A site made of an exposed strand and a charged loop poses a problem of compensation: its backbone groups, arginines and glutamates are well solvated, and a binder must repay whatever water it displaces. Such a site, interspersed with leucine and valine, lay on the target, a Crp/Fnr family transcriptional regulator. The binder was a nanobody, numbered here sequentially rather than by an antibody scheme. All structures and binding changes came from computation, and none was measured experimentally.

Target sequence: MVENQSQDLELRRVYLFAGLDDVQLDQVKRGLRVLRLAESERLFDHGQAAERFFLVRSGQIKLYRLSTGGAEKVIEIIQPGQTFAEAVVFMERQVYPVSAQALSPTELWSFENRAFLALLRQSSDTCFRLMADMSMRLHAHINEINGLTLQNATLRLVGFLVRQMAEHGSADGRLELPAAKNVIASRLSVQPETLSRILHNLSADGVITVQGRMIQIHDLERLQGYLD

Starting nanobody: QVQLVESGGALVQPGGSLRLSCAASGFTVSDYSNRWYRQAPGKEREWVAGIIAEGGTTSYEDSVEGRFTISRDDARNTVYLQMNSLKPEDTAVYYCAAEDTSDSYRGTDYWGQGTQVTVSS

Predicted structure:
Amino acid sequence: MVENQSQDLELRRVYLFAGLDDVQLDQVKRGLRVLRLAESERLFDHGQAAERFFLVRSGQIKLYRLSTGGAEKVIEIIQPGQTFAEAVVFMERQVYPVSAQALSPTELWSFENRAFLALLRQSSDTCFRLMADMSMRLHAHINEINGLTLQNATLRLVGFLVRQMAEHGSADGRLELPAAKNVIASRLSVQPETLSRILHNLSADGVITVQGRMIQIHDLERLQGYLD
Amino acid sequence: QVQLVESGGALVQPGGSLRLSCAASGFTVSDYSNRWYRQAPGKEREWVAGIIAEGGTTSYEDSVEGRFTISRDDARNTVYLQMNSLKPEDTAVYYCAAEDTSDSYRGTDYWGQGTQVTVSS
């Protein structure tokens, strides 16, 4: 009873199952198998017929291909909480495109491809919920990448401002930019829109004030802190 | 009720071959992951070879790959380990084991009593 509720909570954390109702989740559970692998034990080989996909409960799975020289090319290492081989569910050819091997003693939950696909075919609403979830996850990843890009560009701009302040700054914290903002963006390998966003963010935080090509630095220690 | 009985262990010369058998009763071998383990004197039990219930994929510990072959005969409900090119370091008690994967809430390992393999001149 309690173990079934814990299993249901864990299953609902899998993105493929997040939008399933209780009846649909029960259908997934009917085909669920617990599979344990010893260290180095292979789960499937490249080209093998693919009838199941998996969730790592504990341990680690290496996905790999063999090169023409027989060396392993590691594609991915799958951690607990992650699924693998689920993309094959949607593919025309039902074969594993990689080999899978346990790197440590590993416990997996194994799910039937056909049962999951049948669920999706029976309910367009379920398909739309899954597509909506996939779209939201894609958008979140794009935003994360943009955030990392903005952080890197911030370091470059702040580094530039600190150097300009040391070389050309006034005692009261005023600095004139040596060129138009689009030229500075080019020199720093950032888009002009990104440069403007960084300057806006620093101004909103109270670190600087921007007036055309003049920049008033209010808190040089905070500005320098971005470089640490 | 559930029982695994190993047989086929013997004294052989280096380079020789043996075939171990693991006869199962009380369950169908194809519903379980089947594995061979071995334990040399003074050492811990180690995994040697396995057949995964899902899909029947076989795999081997590095030191035996290419020399040992695990197989299964569903009609006889028996798992085999064919051991070729035997070396003195293969000397051990060999155990077969079955892991119940049909019970998603309760994993239970079943073990045989073991069969002695000795590789010596």

In the starting model, the nanobody's CDR3 lay against target strand residues V34 to R36 and helix residues N4 and Q7. CDR2 covered the target loop around E41 to L43, while R35 of CDR1 and framework residue W47 both met target E41.

## Round 1: S33N

The CDR1 mutation S33N was predicted to improve binding greatly, and the variant became the incumbent. Serine and asparagine alike only grazed target L35. Elsewhere, binder I52 and E99 stopped packing against target E41 and R36, respectively, and binder T57 lost a hydrogen bond to the target L43 backbone. These contacts did not explain the gain.

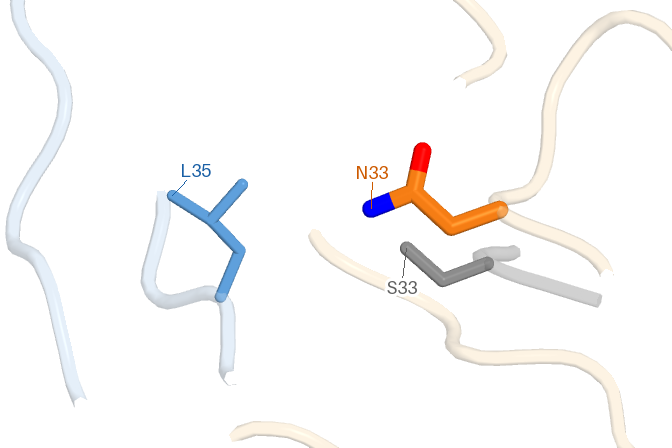
S33N beside target L35, with the old side chain in gray, the new one in orange and the target in blue. In every panel, a dashed line is a polar contact in that particular model; the text follows the consensus of the predictions, so the two can differ.

## Round 2: E99M

Computed binding fell steeply with E99M in CDR3. The glutamate had rested against target L35 and hydrogen-bonded to the backbone of target R36, whereas the methionine variant could not be placed reliably. Methionine offers reach but little hydrogen bonding, which suggested that the polar tip mattered.

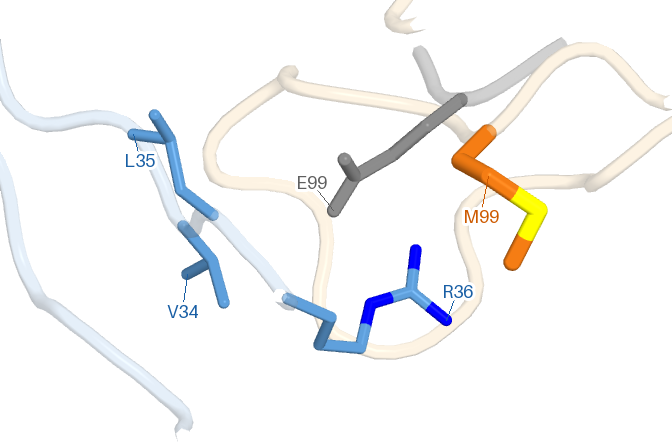
E99M with target V34, L35 and R36.

## Round 3: R35H

R35H in CDR1 gave a far poorer predicted binder. The arginine had formed both a salt bridge with target E41 and a hydrogen bond to the target R36 backbone. No dependable complex emerged with histidine, which is shorter and mostly neutral and probably could not fill both roles.

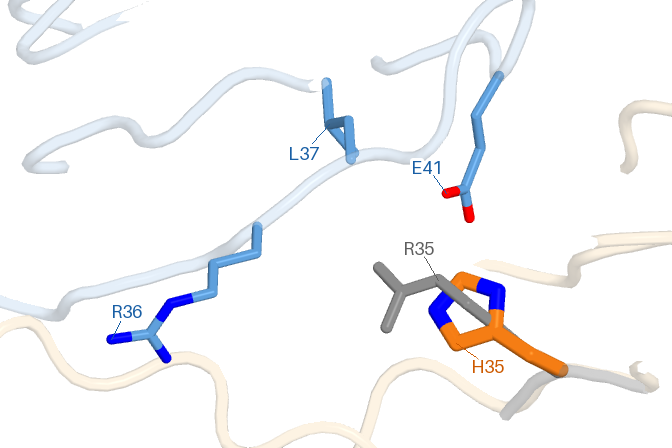
R35H laid onto the incumbent's pose, with target R36, L37 and E41.

## Round 4: E99V

E99V was expected to reduce affinity sharply. The variant's position on the target was uncertain, but a short, branched hydrocarbon had no means of reproducing the glutamate's hydrogen bond to the target R36 backbone.

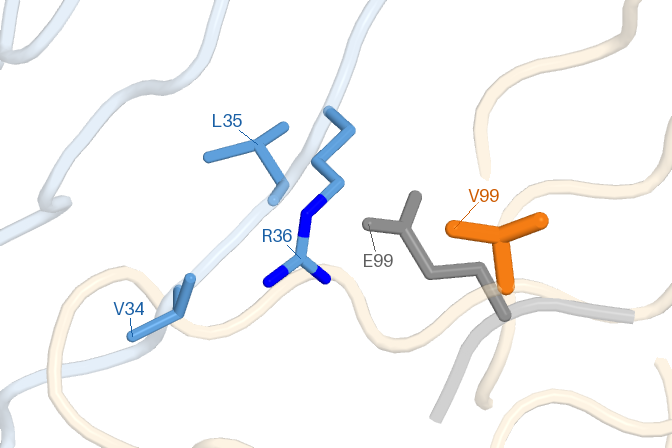
E99V superimposed on the incumbent's pose, beside target V34, L35 and R36.

## Round 5: E99D

E99D was predicted to impair binding severely, and it left no trustworthy docking arrangement. Aspartate kept the negative charge on a chain one methylene shorter. Charge alone therefore seemed insufficient, perhaps because the carboxylate could no longer reach the target backbone.

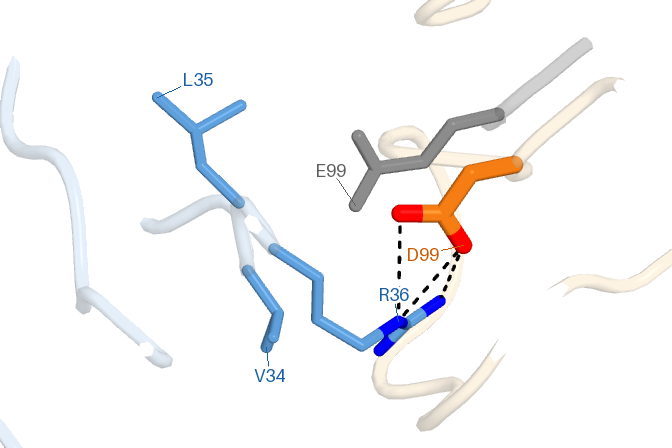
E99D near target V34, L35 and R36.

## Round 6: S104V

With S104V in CDR3, computed binding dropped a long way. The serine had hydrogen-bonded to target Q7 through its own backbone, a bond that valine could in principle keep. The variant had no well-defined binding mode, however, so crowding or an altered loop shape remained only possible explanations.

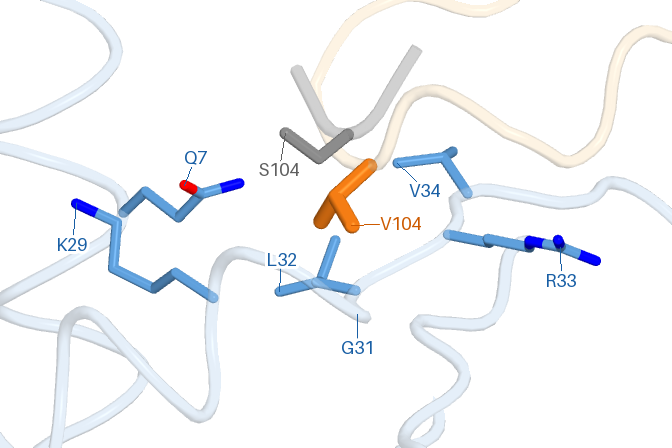
S104V laid onto the incumbent's pose, among target Q7, K29 and G31 to V34.

## Round 7: T101Y

The CDR3 mutation T101Y made a poorer predicted binder. Threonine had lain along target R33, V34 and L35. Tyrosine gave up V34 but hydrogen-bonded to target R52 and S110 and, through its backbone, to R33. Binder E99 also gained a salt bridge with target R36, while binder Y105 lost its hydrogen bond and packing with target N4. The new polar contacts apparently did not repay the lost fit against strand and helix.

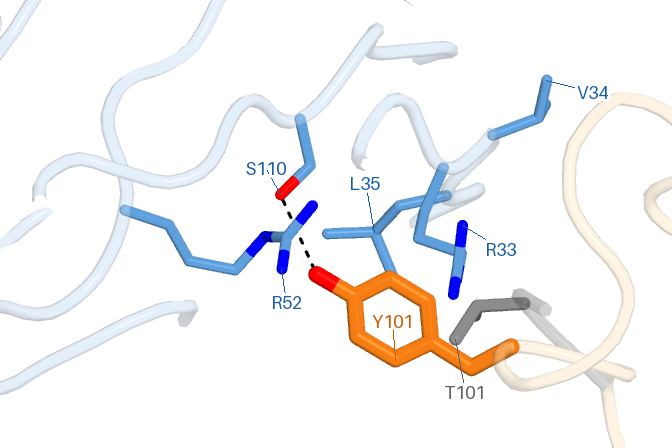
T101Y with target R33, V34, L35, R52 and S110.

## Round 8: G107R

Expected affinity was much lower after G107R in CDR3. The glycine backbone had hydrogen-bonded to target R36. Arginine lost that bond and pressed against R36 instead, bringing two positive charges together. Repulsion was a likely cause, possibly compounded by bulk.

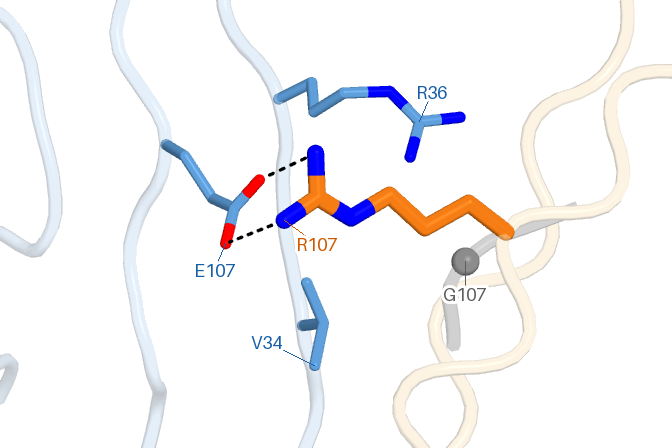
G107R beside target V34, R36 and E107.

## Round 9: E99Q

E99Q was predicted to impair binding, though less severely than the earlier mutations at this position. Glutamine preserved the packing against target L35 and the bond to the R36 backbone, and added a bond to the V34 backbone. Binder D109 gained a salt bridge with target R36, but binder T101 lost contact with target R33 and V34. A polar group at glutamate's reach seemed to preserve the binding mode, with the carboxylate still preferred.

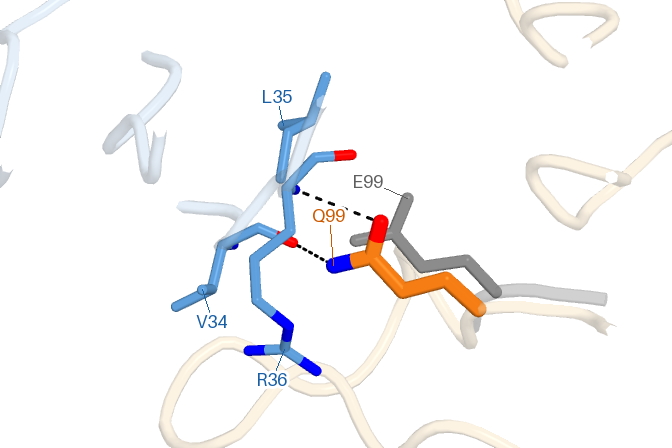
E99Q against target V34, L35 and R36.

## Round 10: E54W

Computed binding went down sharply with E54W in CDR2. Glutamate had touched target R52 while lying close to the like-charged target E51. Tryptophan removed that pairing of acids and packed against target L43, R52, F54 and Y96, while binder T101 lost contact with target V34. The added packing may have been worth less than a negative charge near R52, or the large ring may have disturbed the neighbouring fit.

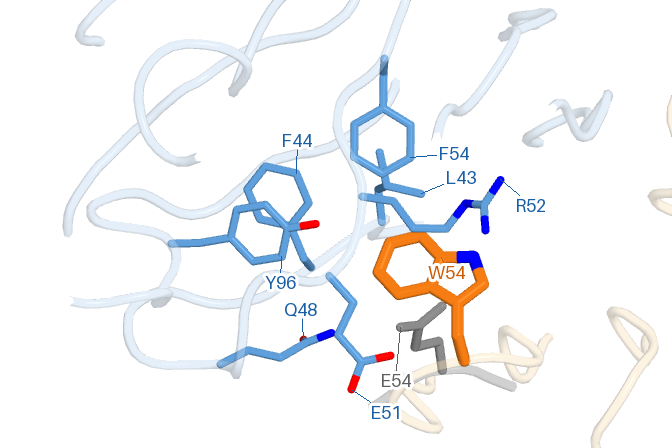
E54W among target L43, F44, Q48, E51, R52, F54 and Y96.

## Round 11: G107S

G107S was expected to enhance affinity, and it joined S33N in the new incumbent. The serine side chain hydrogen-bonded to target R36, where glycine had used its backbone. Nearby, binder S104 gained hydrogen bonds to the backbones of target K29 and L32, although binder T101 no longer touched target R33. A small, neutral hydroxyl plausibly suited R36 as arginine had not, and may have helped seat CDR3.

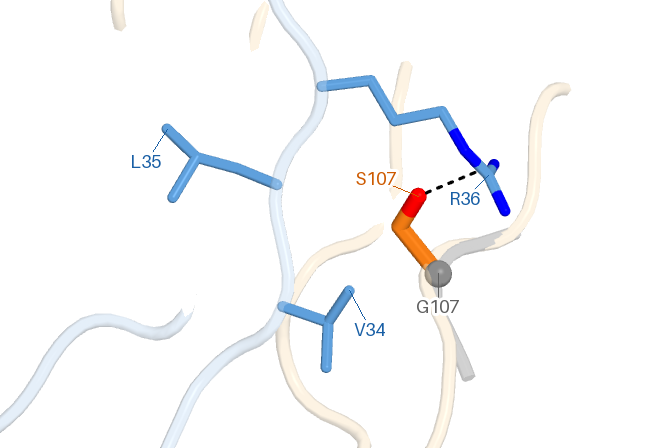
G107S with target V34, L35 and R36.

## Round 12: S59T

S59T in CDR2 lowered computed binding relative to the new incumbent. Like serine, threonine lay against target E41 and R42 and hydrogen-bonded to the R42 backbone. The losses were nearby: binder W47 parted from target S40, and binder T57 from target F44. The extra methyl group may have shifted a closely fitted surface.

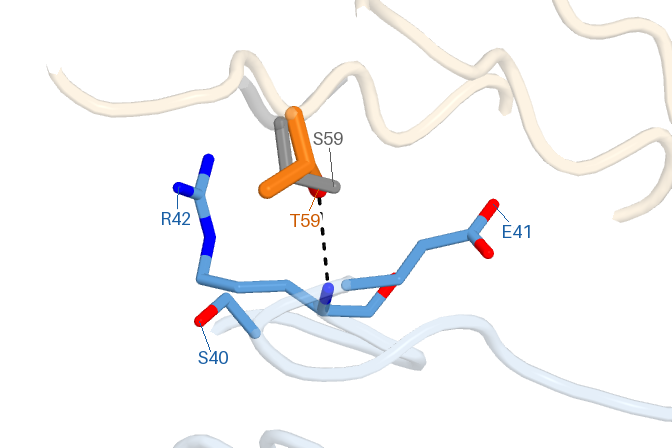
S59T beside target S40, E41 and R42.

## Round 13: S104V

S104V, now made alongside S107, gave a much poorer predicted binder. In this incumbent, S104 nestled against target L32 and bonded to the K29 and L32 backbones, besides its own backbone bond to target Q7. Valine had no hydroxyl to offer, and its complex was not modelled with confidence. Since it had also fared badly before those side-chain bonds appeared, its shape probably mattered too.

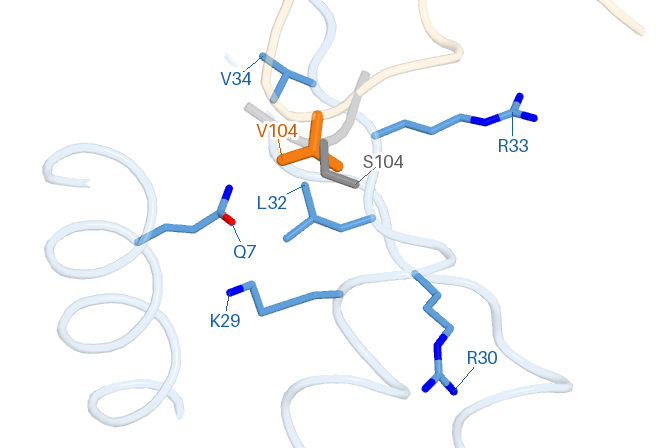
S104V overlaid on the incumbent's pose, with target Q7, K29, R30 and L32 to V34.

## Round 14: S104R

S104R was expected to reduce affinity greatly. No reliable geometry was obtained, but a long cationic side chain was presumably hard to accommodate where serine had sat so close to the target backbone.

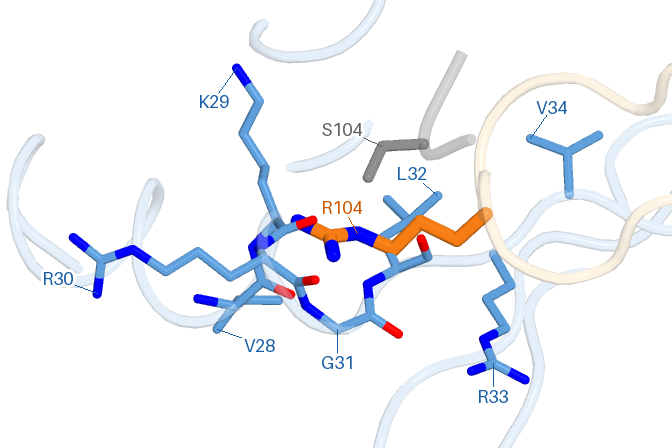
S104R laid onto the incumbent's pose, beside target V28 to V34.

## Round 15: S104Y

A large fall in computed binding followed S104Y, whose placement on the target was also unresolved. Tyrosine retained a hydroxyl, but at the far end of a ring, unlikely to reproduce serine's bonds to target K29 and L32. Together with valine and arginine, it pointed to a tight limit on size.

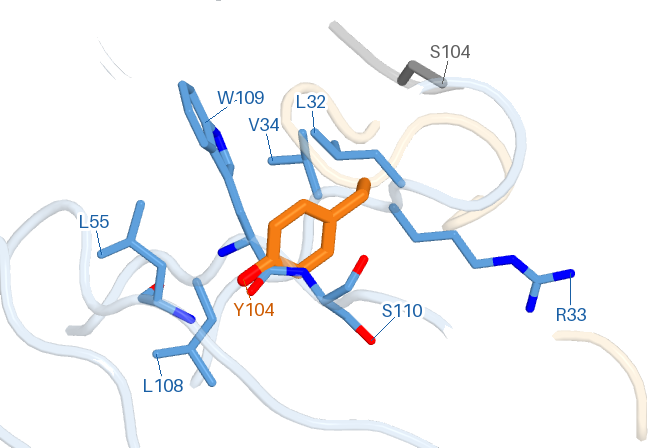
S104Y superimposed on the incumbent's pose, with target L32 to V34, L55 and L108 to S110.

## What the predictions favored

The best design carried S33N and G107S. It was a far better predicted binder than the start, and its interface was modelled with confidence.

Final nanobody: QVQLVESGGALVQPGGSLRLSCAASGFTVSDYNNRWYRQAPGKEREWVAGIIAEGGTTSYEDSVEGRFTISRDDARNTVYLQMNSLKPEDTAVYYCAAEDTSDSYRSTDYWGQGTQVTVSS

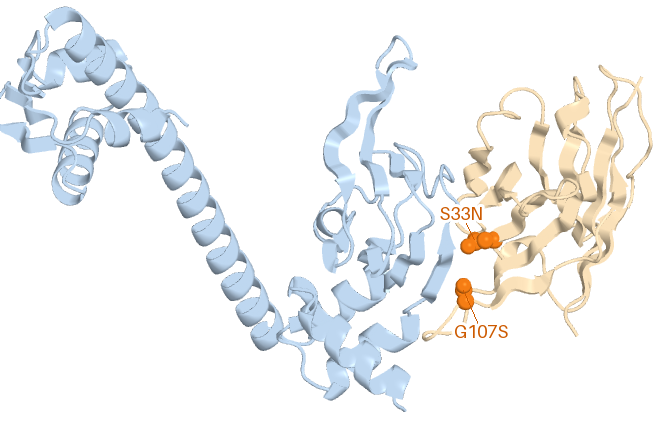
The final complex, with the target in pale blue, the binder in pale orange and the side chains from S33N and G107S as orange spheres.

The predictions favored a binder that met the target's exposed backbone with polar side chains of matching length. Binder R35 and E99 both reached the target R36 backbone, with R35 also pairing with target E41. Serine was preferred at close approaches: position 59 against target R42, 104 against target K29 and L32, and 107 against target R36. Threonine at 101 suited the target's V34 and L35, glutamate at 54 lay beside target R52, and asparagine was preferred at 33 for no evident structural reason. Binder W47, T57 and Y105 supplied further packing but were never varied.

The changes to avoid, on these predictions, were shortening or neutralizing the binder's R35 or E99, placing a positive charge at 107, and adding bulk at 54, 59, 101 or 104, even where the larger residue offered new contacts.